# A three-helix minibinder against a lipocalin-like domain

A tyrosine in a loop of the target, able both to pack and to hydrogen-bond, lay beside a site of hydrophobic strands, an acid-bearing helix and long loops. The target was a lipocalin-like domain-containing protein from Flavobacteriaceae, and the binder had 86 residues.

Target: MKKYFLSVFSLVLLLAACSTDGDDNNEANDASSLVGTWAMTDVRFDDDPNNTSLNLADEIVDALVMENCFLVNFTFNADGTASADNKVNYLEVNAGPNGLDVPCPTQSDIESTLWSLNGNQLTFINDNQEEETITIQLDGNTLIIAGEDIDANNYTGAEVVFTKQ

Starting binder: QEFLEPLALLLQILLRELRRLLRQRKGGSFLFPLVFLFEFAEVVVEVMIEVMKEDDDDDDESEEEIKEKIQEIIASLRRNRRRRRQ

Predicted starting complex, target first:
């Protein structure tokens, strides 16, 4: 068939060289490269003149990052547990003499789950106690979650950017 | 500045309702904070549009003019942060 002829010849690669090397952990999507704590630092979106709410979301994130305030933090542990530490439930918008102000919340909520990574496929346990899988981009100290995986009906074309702490 | 006071009051009411409704979703999802941030921003923008339409009902301002005012209000977030750092 189309592409599978080349797959047969790669069988030698698995047997001859590499089962003893342990060097398959050097891929960008190796689970060990996701281990750590990741802070949301940016919201990206495609050029769309009607992205006012996404622009506001990004300006809130950017303004808080300027004061070392990180609204969303994901921690992935090597034991297969993960947590989200987030301040979003405590966001407030104040109007003062100088315009809008969004103070850094002093409270946060912590949510825990289980996770695994296969290639670029991140799987975790969702609110319904079911496995949910999303596609991530992981490149060094940058983790990107696409808006389609957050809510495809509303956030397609957006990206949420996390930076390793 | 005077339109910001009605905005703040309406935002406090509606954001309190948003928090109540979203808390009823039961058990935070790992991705739920991202949904909340985007819904929060959408509510803020919708309220800004409503307040500006009420404040300027004799002009019947276009959507473009309202968007320009909203962008200036959004930009104030960075101006306020720079002032605090100084």
């Amino acid at each position: 068939m189309k592409k599978y002829f080349l797959s047969v010849f790669s069988l030698v690669l698995l047997l001859a060289a590499c089962s003893t090397d342990g060097d398959d952990n050097n891929e960008a999507n190796d689970a060990s490269s996701l281990v750590g704590t990741w802070a949301m630092t940016d919201v990206r979106f495609d050029d769309d003149p009607n992205n006012t709410s996404l622009n506001l979301a990004d300006e809130i994130v950017d303004a808080l990052v300027m004061e070392n305030c990180f609204l969303v933090n994901f921690t992935f542990n090597a034991d297969g547990t993960a947590s989200a530490d987030n301040k979003v439930n405590y966001l407030e918008v104040n109007a003062g003499p100088n315009g809008l102000d969004v103070p850094c919340p002093t409270q946060s909520d912590i949510e825990s789950t289980l996770w695994s990574l296969n290639g670029n496929q991140l799987t975790f346990i969702n609110d319904n106690q079911e496995e949910e899988t999303i596609t991530i981009q992981l490149d060094g100290n940058t983790l990107i979650i696409a808006g389609e995986d957050i809510d495809a009906n509303n956030y397609t074309g957006a990206e949420v950017v996390f930076t390793k702490q | 500045q005077e339109f910001l006071e009605p905005l703040a009051l309406l935002l406090q009411i509606l954001l309190r309702e948003l928090r109540r409704l979203l808390r009823q979703r039961k058990g935070g999802s790992f991705l739920f904070p991202l949904v909340f941030l985007f819904e929060f921003a959408e509510v803020v923008v919708e309220v800004m549009i409503e307040v500006m339409k009420e404040d300027d009902d004799d002009d019947d301002e276009s959507e473009e003019e309202i968007k320009e005012k909203i962008q200036e209000i959004i930009a104030s977030l960075r101006r306020n942060r720079r002032r605090r750092r100084q």

All structures and outcomes here were computed, and experiments might show different effects on binding. Every substitution was made in the binder, and each mutant was compared with the parent, the best design up to that point.

## The central helix and its flanks

The first mutant, V35→M with L37→F and R78→N, left predicted affinity about level. L37 had touched target M40 and A57, and the larger ring also reached I60, V61, L71, V88 and L91. M35 settled against target I150, while N78 traded a salt bridge with target E59 for hydrogen bonds. Gains and losses may have cancelled, and the parent stayed.

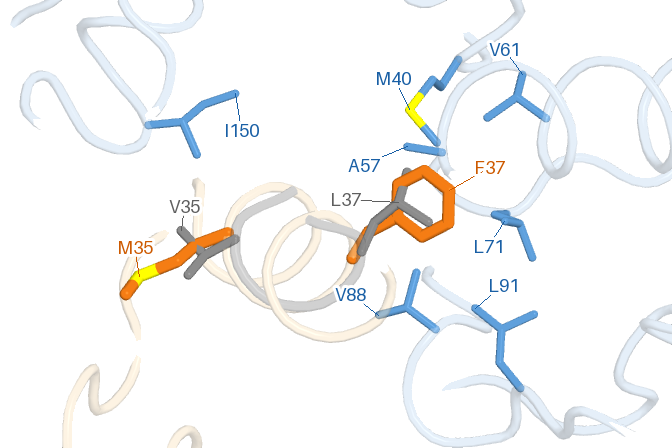
L37→F and V35→M near target M40, V61, L71 and I150, with old side chains gray, new ones orange and target residues blue. Here and below, any dashes link polar atoms that lie close in one sampled model; a bond that most other predictions lack is treated as absent in the text.

R23→F with V44→F also scored much like the parent and was not kept. F44 extended the valine's contact with target L56 to I60, V93 and L100, whereas position 23 went from grazing the target to no lasting contact. The added hydrophobic surface brought no evident net benefit.

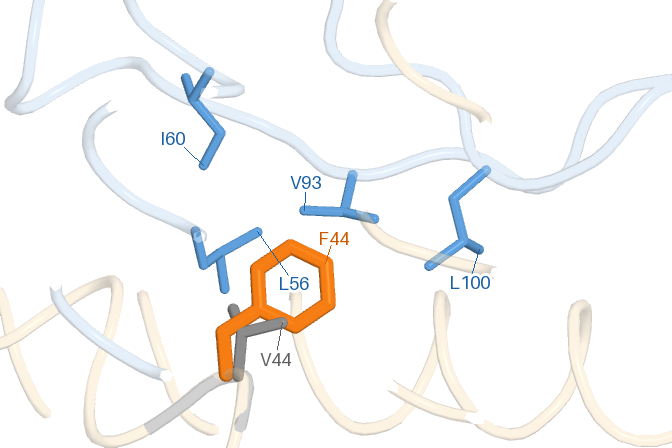
V44→F with target L56, I60, V93 and L100.

With A8→Q and L77→V, predicted affinity rose. A8 had rested on target A95; glutamine hydrogen-bonded to that residue's backbone and lay against N94. The shorter V77 kept target I60 and L100 but withdrew from E59, D101 and V102. A polar group probably suited the exposed loop backbone, though either substitution could have been responsible. This mutant became the parent.

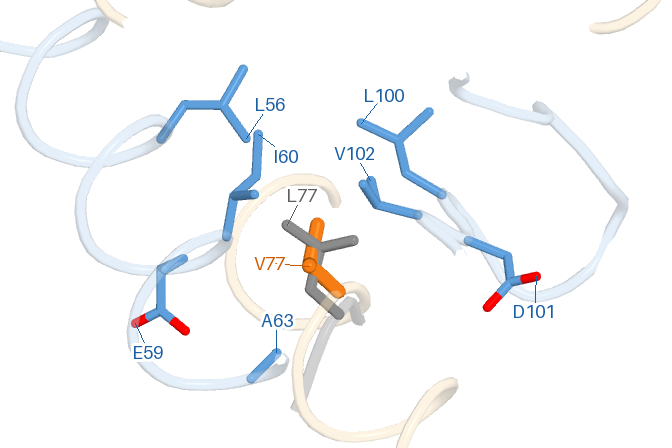
L77→V amid target E59, I60, L100, D101 and V102.

## The strand surface

The mutant carrying L4→I, L11→Y and F30→L was predicted to bind worse and was dropped. L30 retained target F74, F76, T113 and F124 but lost the ring's reach to A82, S83 and A84. I4 spread from target G96 to A95 and P97, and Y11 added L100 to the contact with V93. The contacts did not single out a cause.

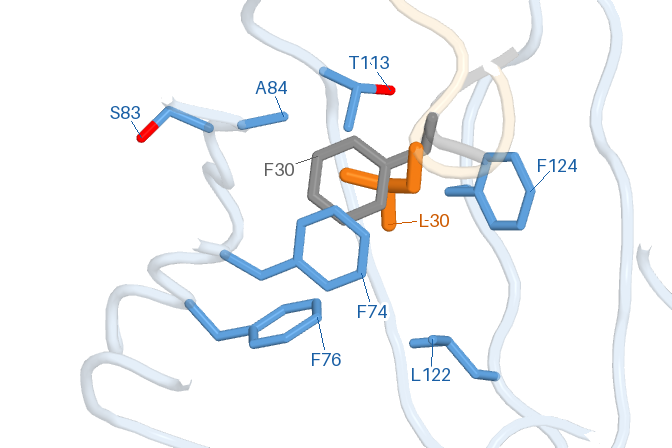
F30→L against target F74, F76, A84, T113 and F124.

L37→Y with F38→L made little difference to the score, so the parent stood. Y37 reached well beyond target M40 and hydrogen-bonded to the backbone of A57 and V61. L38 kept target Y155 and gained I150, but gave up V43, L54, A57 and V160. One ring's gain may have offset the other's removal.

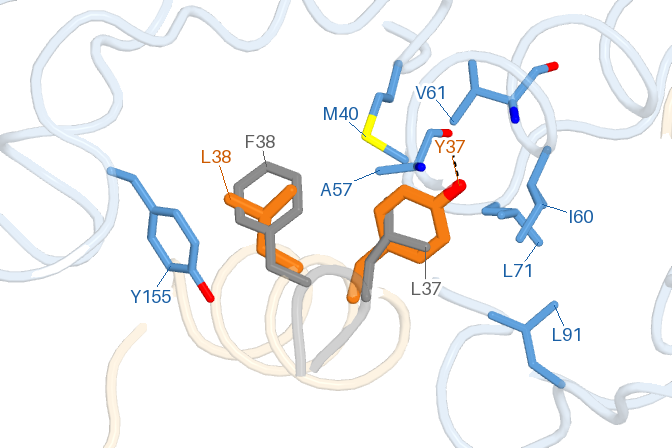
L37→Y and F38→L with target M40, A57, V61 and Y155.

## The acidic rim and the adjoining pocket

The modelled interface deteriorated with L37→M, I70→L and R78→G, which were discarded. M37 added target V61, and L70 moved closer to T52. R78 had formed salt bridges with target E59 and D62, but glycine offered only a backbone hydrogen bond to E59. Lost charge pairing and glycine's poor helix propensity were plausible causes.

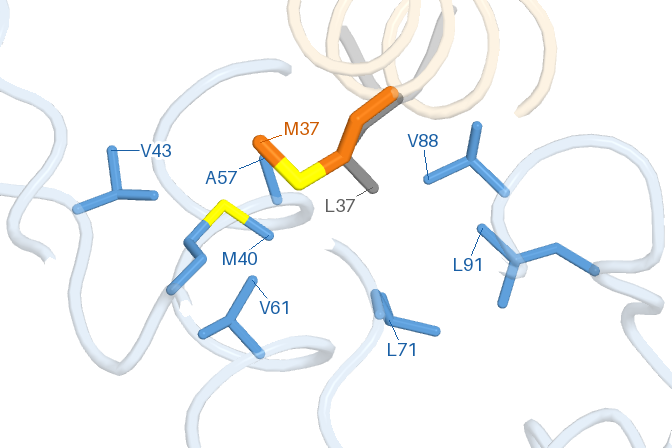
L37→M near target M40, A57 and V61.

Predicted affinity fell sharply for R81→L with R83→A, and the parent was retained. R81 had paired with target E67 and D101, whereas leucine merely lay against A63, M66 and E67. Position 83 lost a faint contact with target N98. Putting a nonpolar group beside a carboxylate while removing two positive charges was probably unfavorable.

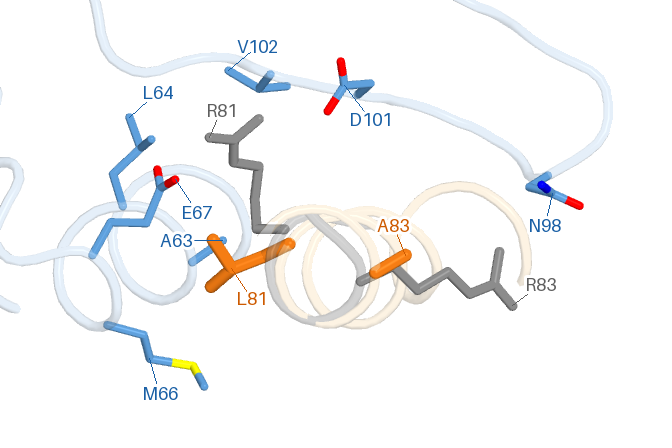
R81→L and R83→A near target A63, E67, N98 and D101.

L37→I, F38→Q and E42→D together were far inferior by the score and were rejected too. I37 broadened its hydrophobic contacts, and D42 hydrogen-bonded to target S53. Q38 stayed near target L54 and Y155 but lost V43, A57 and V160. A polar amide in this hydrophobic pocket was the likeliest problem, although it was not tested alone.

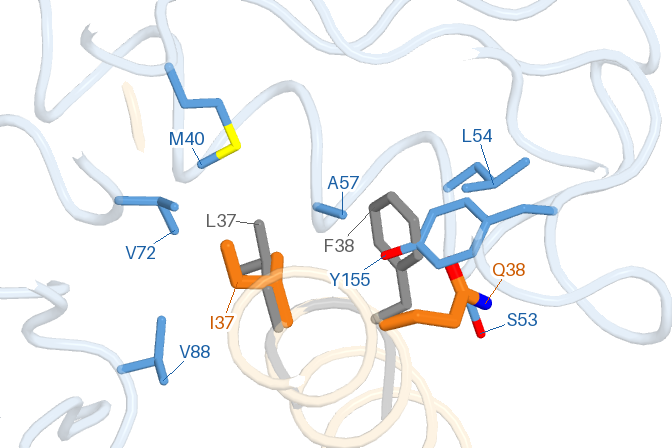
F38→Q and L37→I with target M40, L54, A57, V88 and Y155.

## The binder's first loop and nearby turns

G28→K, F30→L and R81→S gave a mutant that was predicted to bind better and became the parent. K28 preserved glycine's backbone pairing with target D127, and the backbones of binder residues 27 and 28 made further hydrogen bonds to it. L30 again covered less than the ring, touching target F74, F76 and F124. S81 gave up arginine's salt bridges but hydrogen-bonded to target E67 and the A63 backbone.

F30→L had now appeared in both an inferior and a superior mutant, so the ring seemed dispensable. Likewise, position 81 apparently could do without charge when it remained polar.

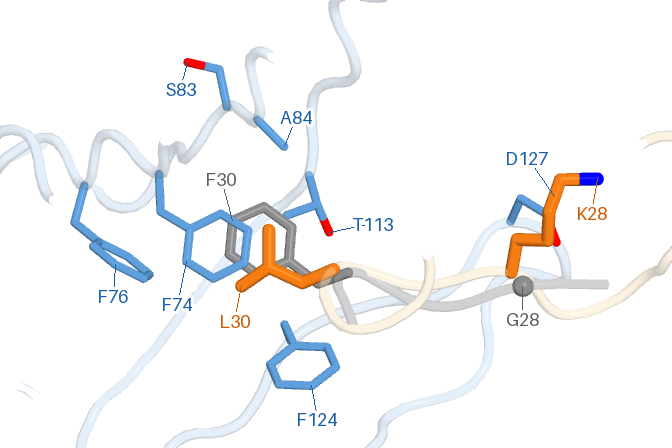
F30→L and G28→K beside target F74, F76, F124 and D127.

The modelled interface improved with F36→T, E61→L and I73→L, all carried forward. T36 kept the contact with target V88 but released N89, and L73 added target G99 to its contact with L100. Binder position 61 had no stable contact before or after, though the substitution removed a negative charge from the partner of an acidic target. Contacts alone hardly explained the gain.

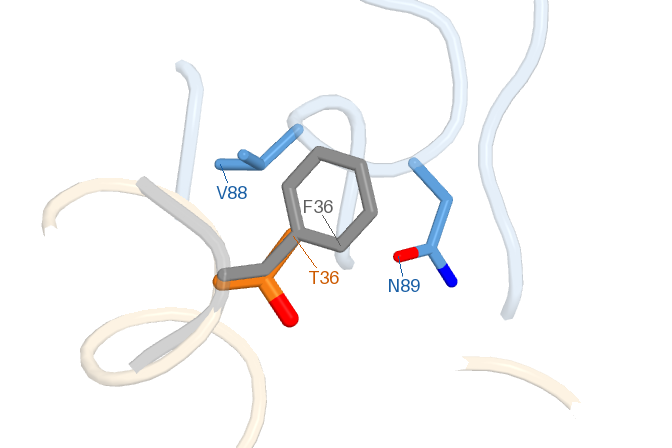
F36→T beside target V88 and N89.

## The third helix and the central pocket

Predicted affinity fell with V35→L, I74→V and R85→H, leaving the parent in place. L35 pressed closer to target I150, and V74 kept isoleucine's partners, N55, L56 and E59. H85 still touched target E67 but lost M66, and as a mostly neutral residue it probably complemented the acid less well. Binder K28 also lost its backbone pairing with target D127.

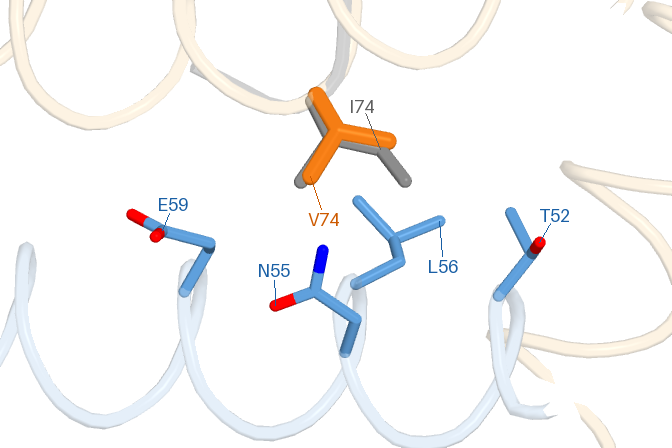
I74→V against target N55, L56 and E59.

L37→F with R85→H was also expected to hurt and was set aside. F37 extended from target M40, A57 and V88 to I60, V61, L71 and L91. H85 again lost target M66, and the backbone pairing with D127 disappeared. Fuller packing at position 37 evidently did not outweigh the other changes.

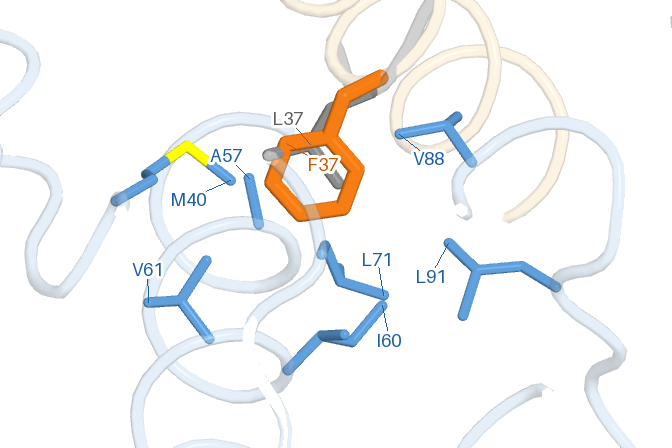
L37→F among target M40, I60, V61, L71 and L91.

The combination of F38→L, M48→L and R85→H was inferior by the score and was not adopted. L38 touched target F45 and Y155 but abandoned V43, L54, A57, I150 and V160. Position 48 still only brushed target L100, and H85 lost M66. Every mutant containing H85 had scored worse, so the emptier pocket could not take all the blame.

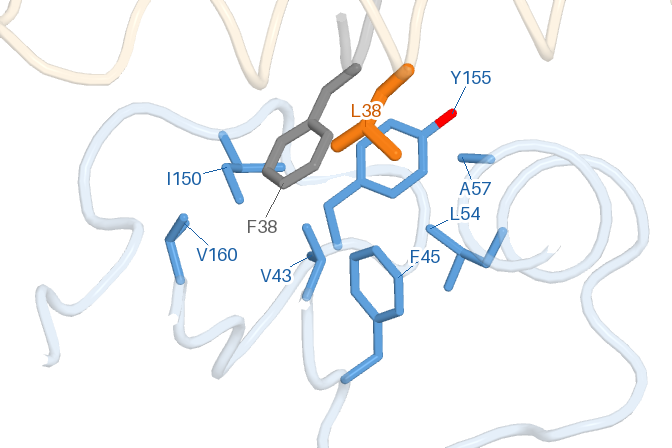
F38→L with target V43, F45, L54, Y155 and V160.

Predicted affinity hardly moved with K67→M, I70→V and I74→V, and the parent remained. M67 exchanged a glancing contact with target P49 for packing on T52, while position 70 stayed marginal. V74 again preserved its contacts, suggesting that this position tolerated a smaller branched residue.

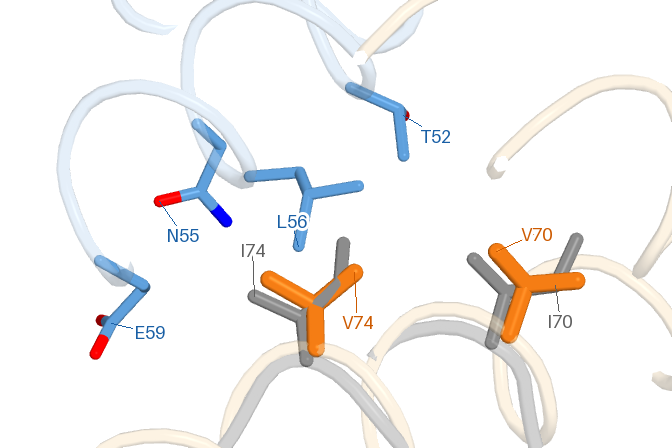
I74→V and I70→V near target T52, N55, L56 and E59.

L37→F with K67→M and I70→V was predicted to bind worse and was dropped. M67 and V70 behaved as before, and F37 made its usual wide contacts, but binder residues 27 to 29 lost interactions with target D127 and F124. The ring may have shifted that loop in this parent, although it had been tolerated in the first mutant.

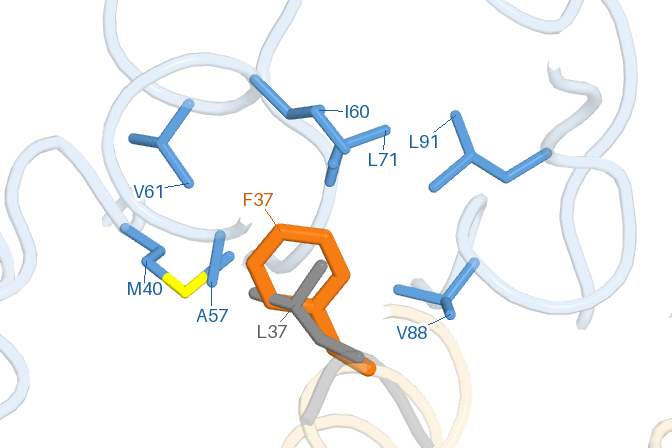
L37→F with target M40, A57, V61, V88 and L91.

With E54→D, I70→V and S76→Y, the modelled interface deteriorated, and the parent was kept. Binder position 54 stayed clear of the target, and position 70 remained peripheral. S76 had hydrogen-bonded to the backbone of target L100; tyrosine lost that bond and lay against N98 and G99. Binder L73 also left L100, so the ring was perhaps too bulky for this loop.

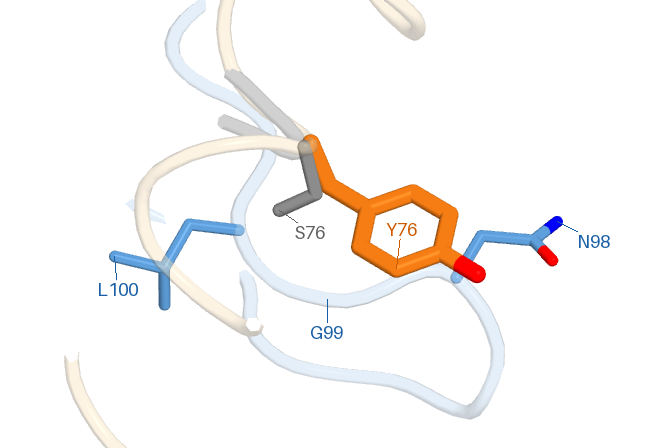
S76→Y beside target N98, G99 and L100.

## What the target favored

The best design carried A8→Q, G28→K, F30→L, F36→T, E61→L, I73→L, L77→V and R81→S. It was predicted to bind far better than the start, with a confidently modelled interface.

Final binder: QEFLEPLQLLLQILLRELRRLLRQRKGKSLLFPLVTLFEFAEVVVEVMIEVMKEDDDDDDLSEEEIKEKIQELIASVRRNSRRRRQ

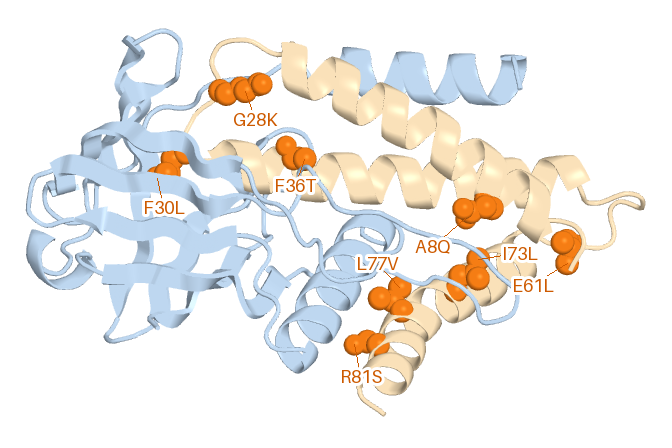
The whole final complex, with the target pale blue, the binder pale orange and side chains that differ from the start as orange spheres.

The predictions favored a hydrophobic center: leucines at binder positions 30, 31 and 34 on the target's strands, L37 against target M40, and F38 in the pocket beside target Y155. Small to medium aliphatic residues suited binder positions 73, 74 and 77, next to target L56, I60 and L100.

At the edges, they favored hydrogen bonds from binder Q8 and S76 to loop backbone, from the backbone of residues 27 and 28 to target D127, and from S81 to target E67. Arginines at 78, 84 and 85 faced the acidic rim.

Mutants with glutamine at 38, tyrosine at 76, glycine at 78, leucine at 81 or histidine at 85 all scored worse, and larger rings at 37 or 44 brought no predicted gain. Since substitutions always came in groups, these preferences remained inferences.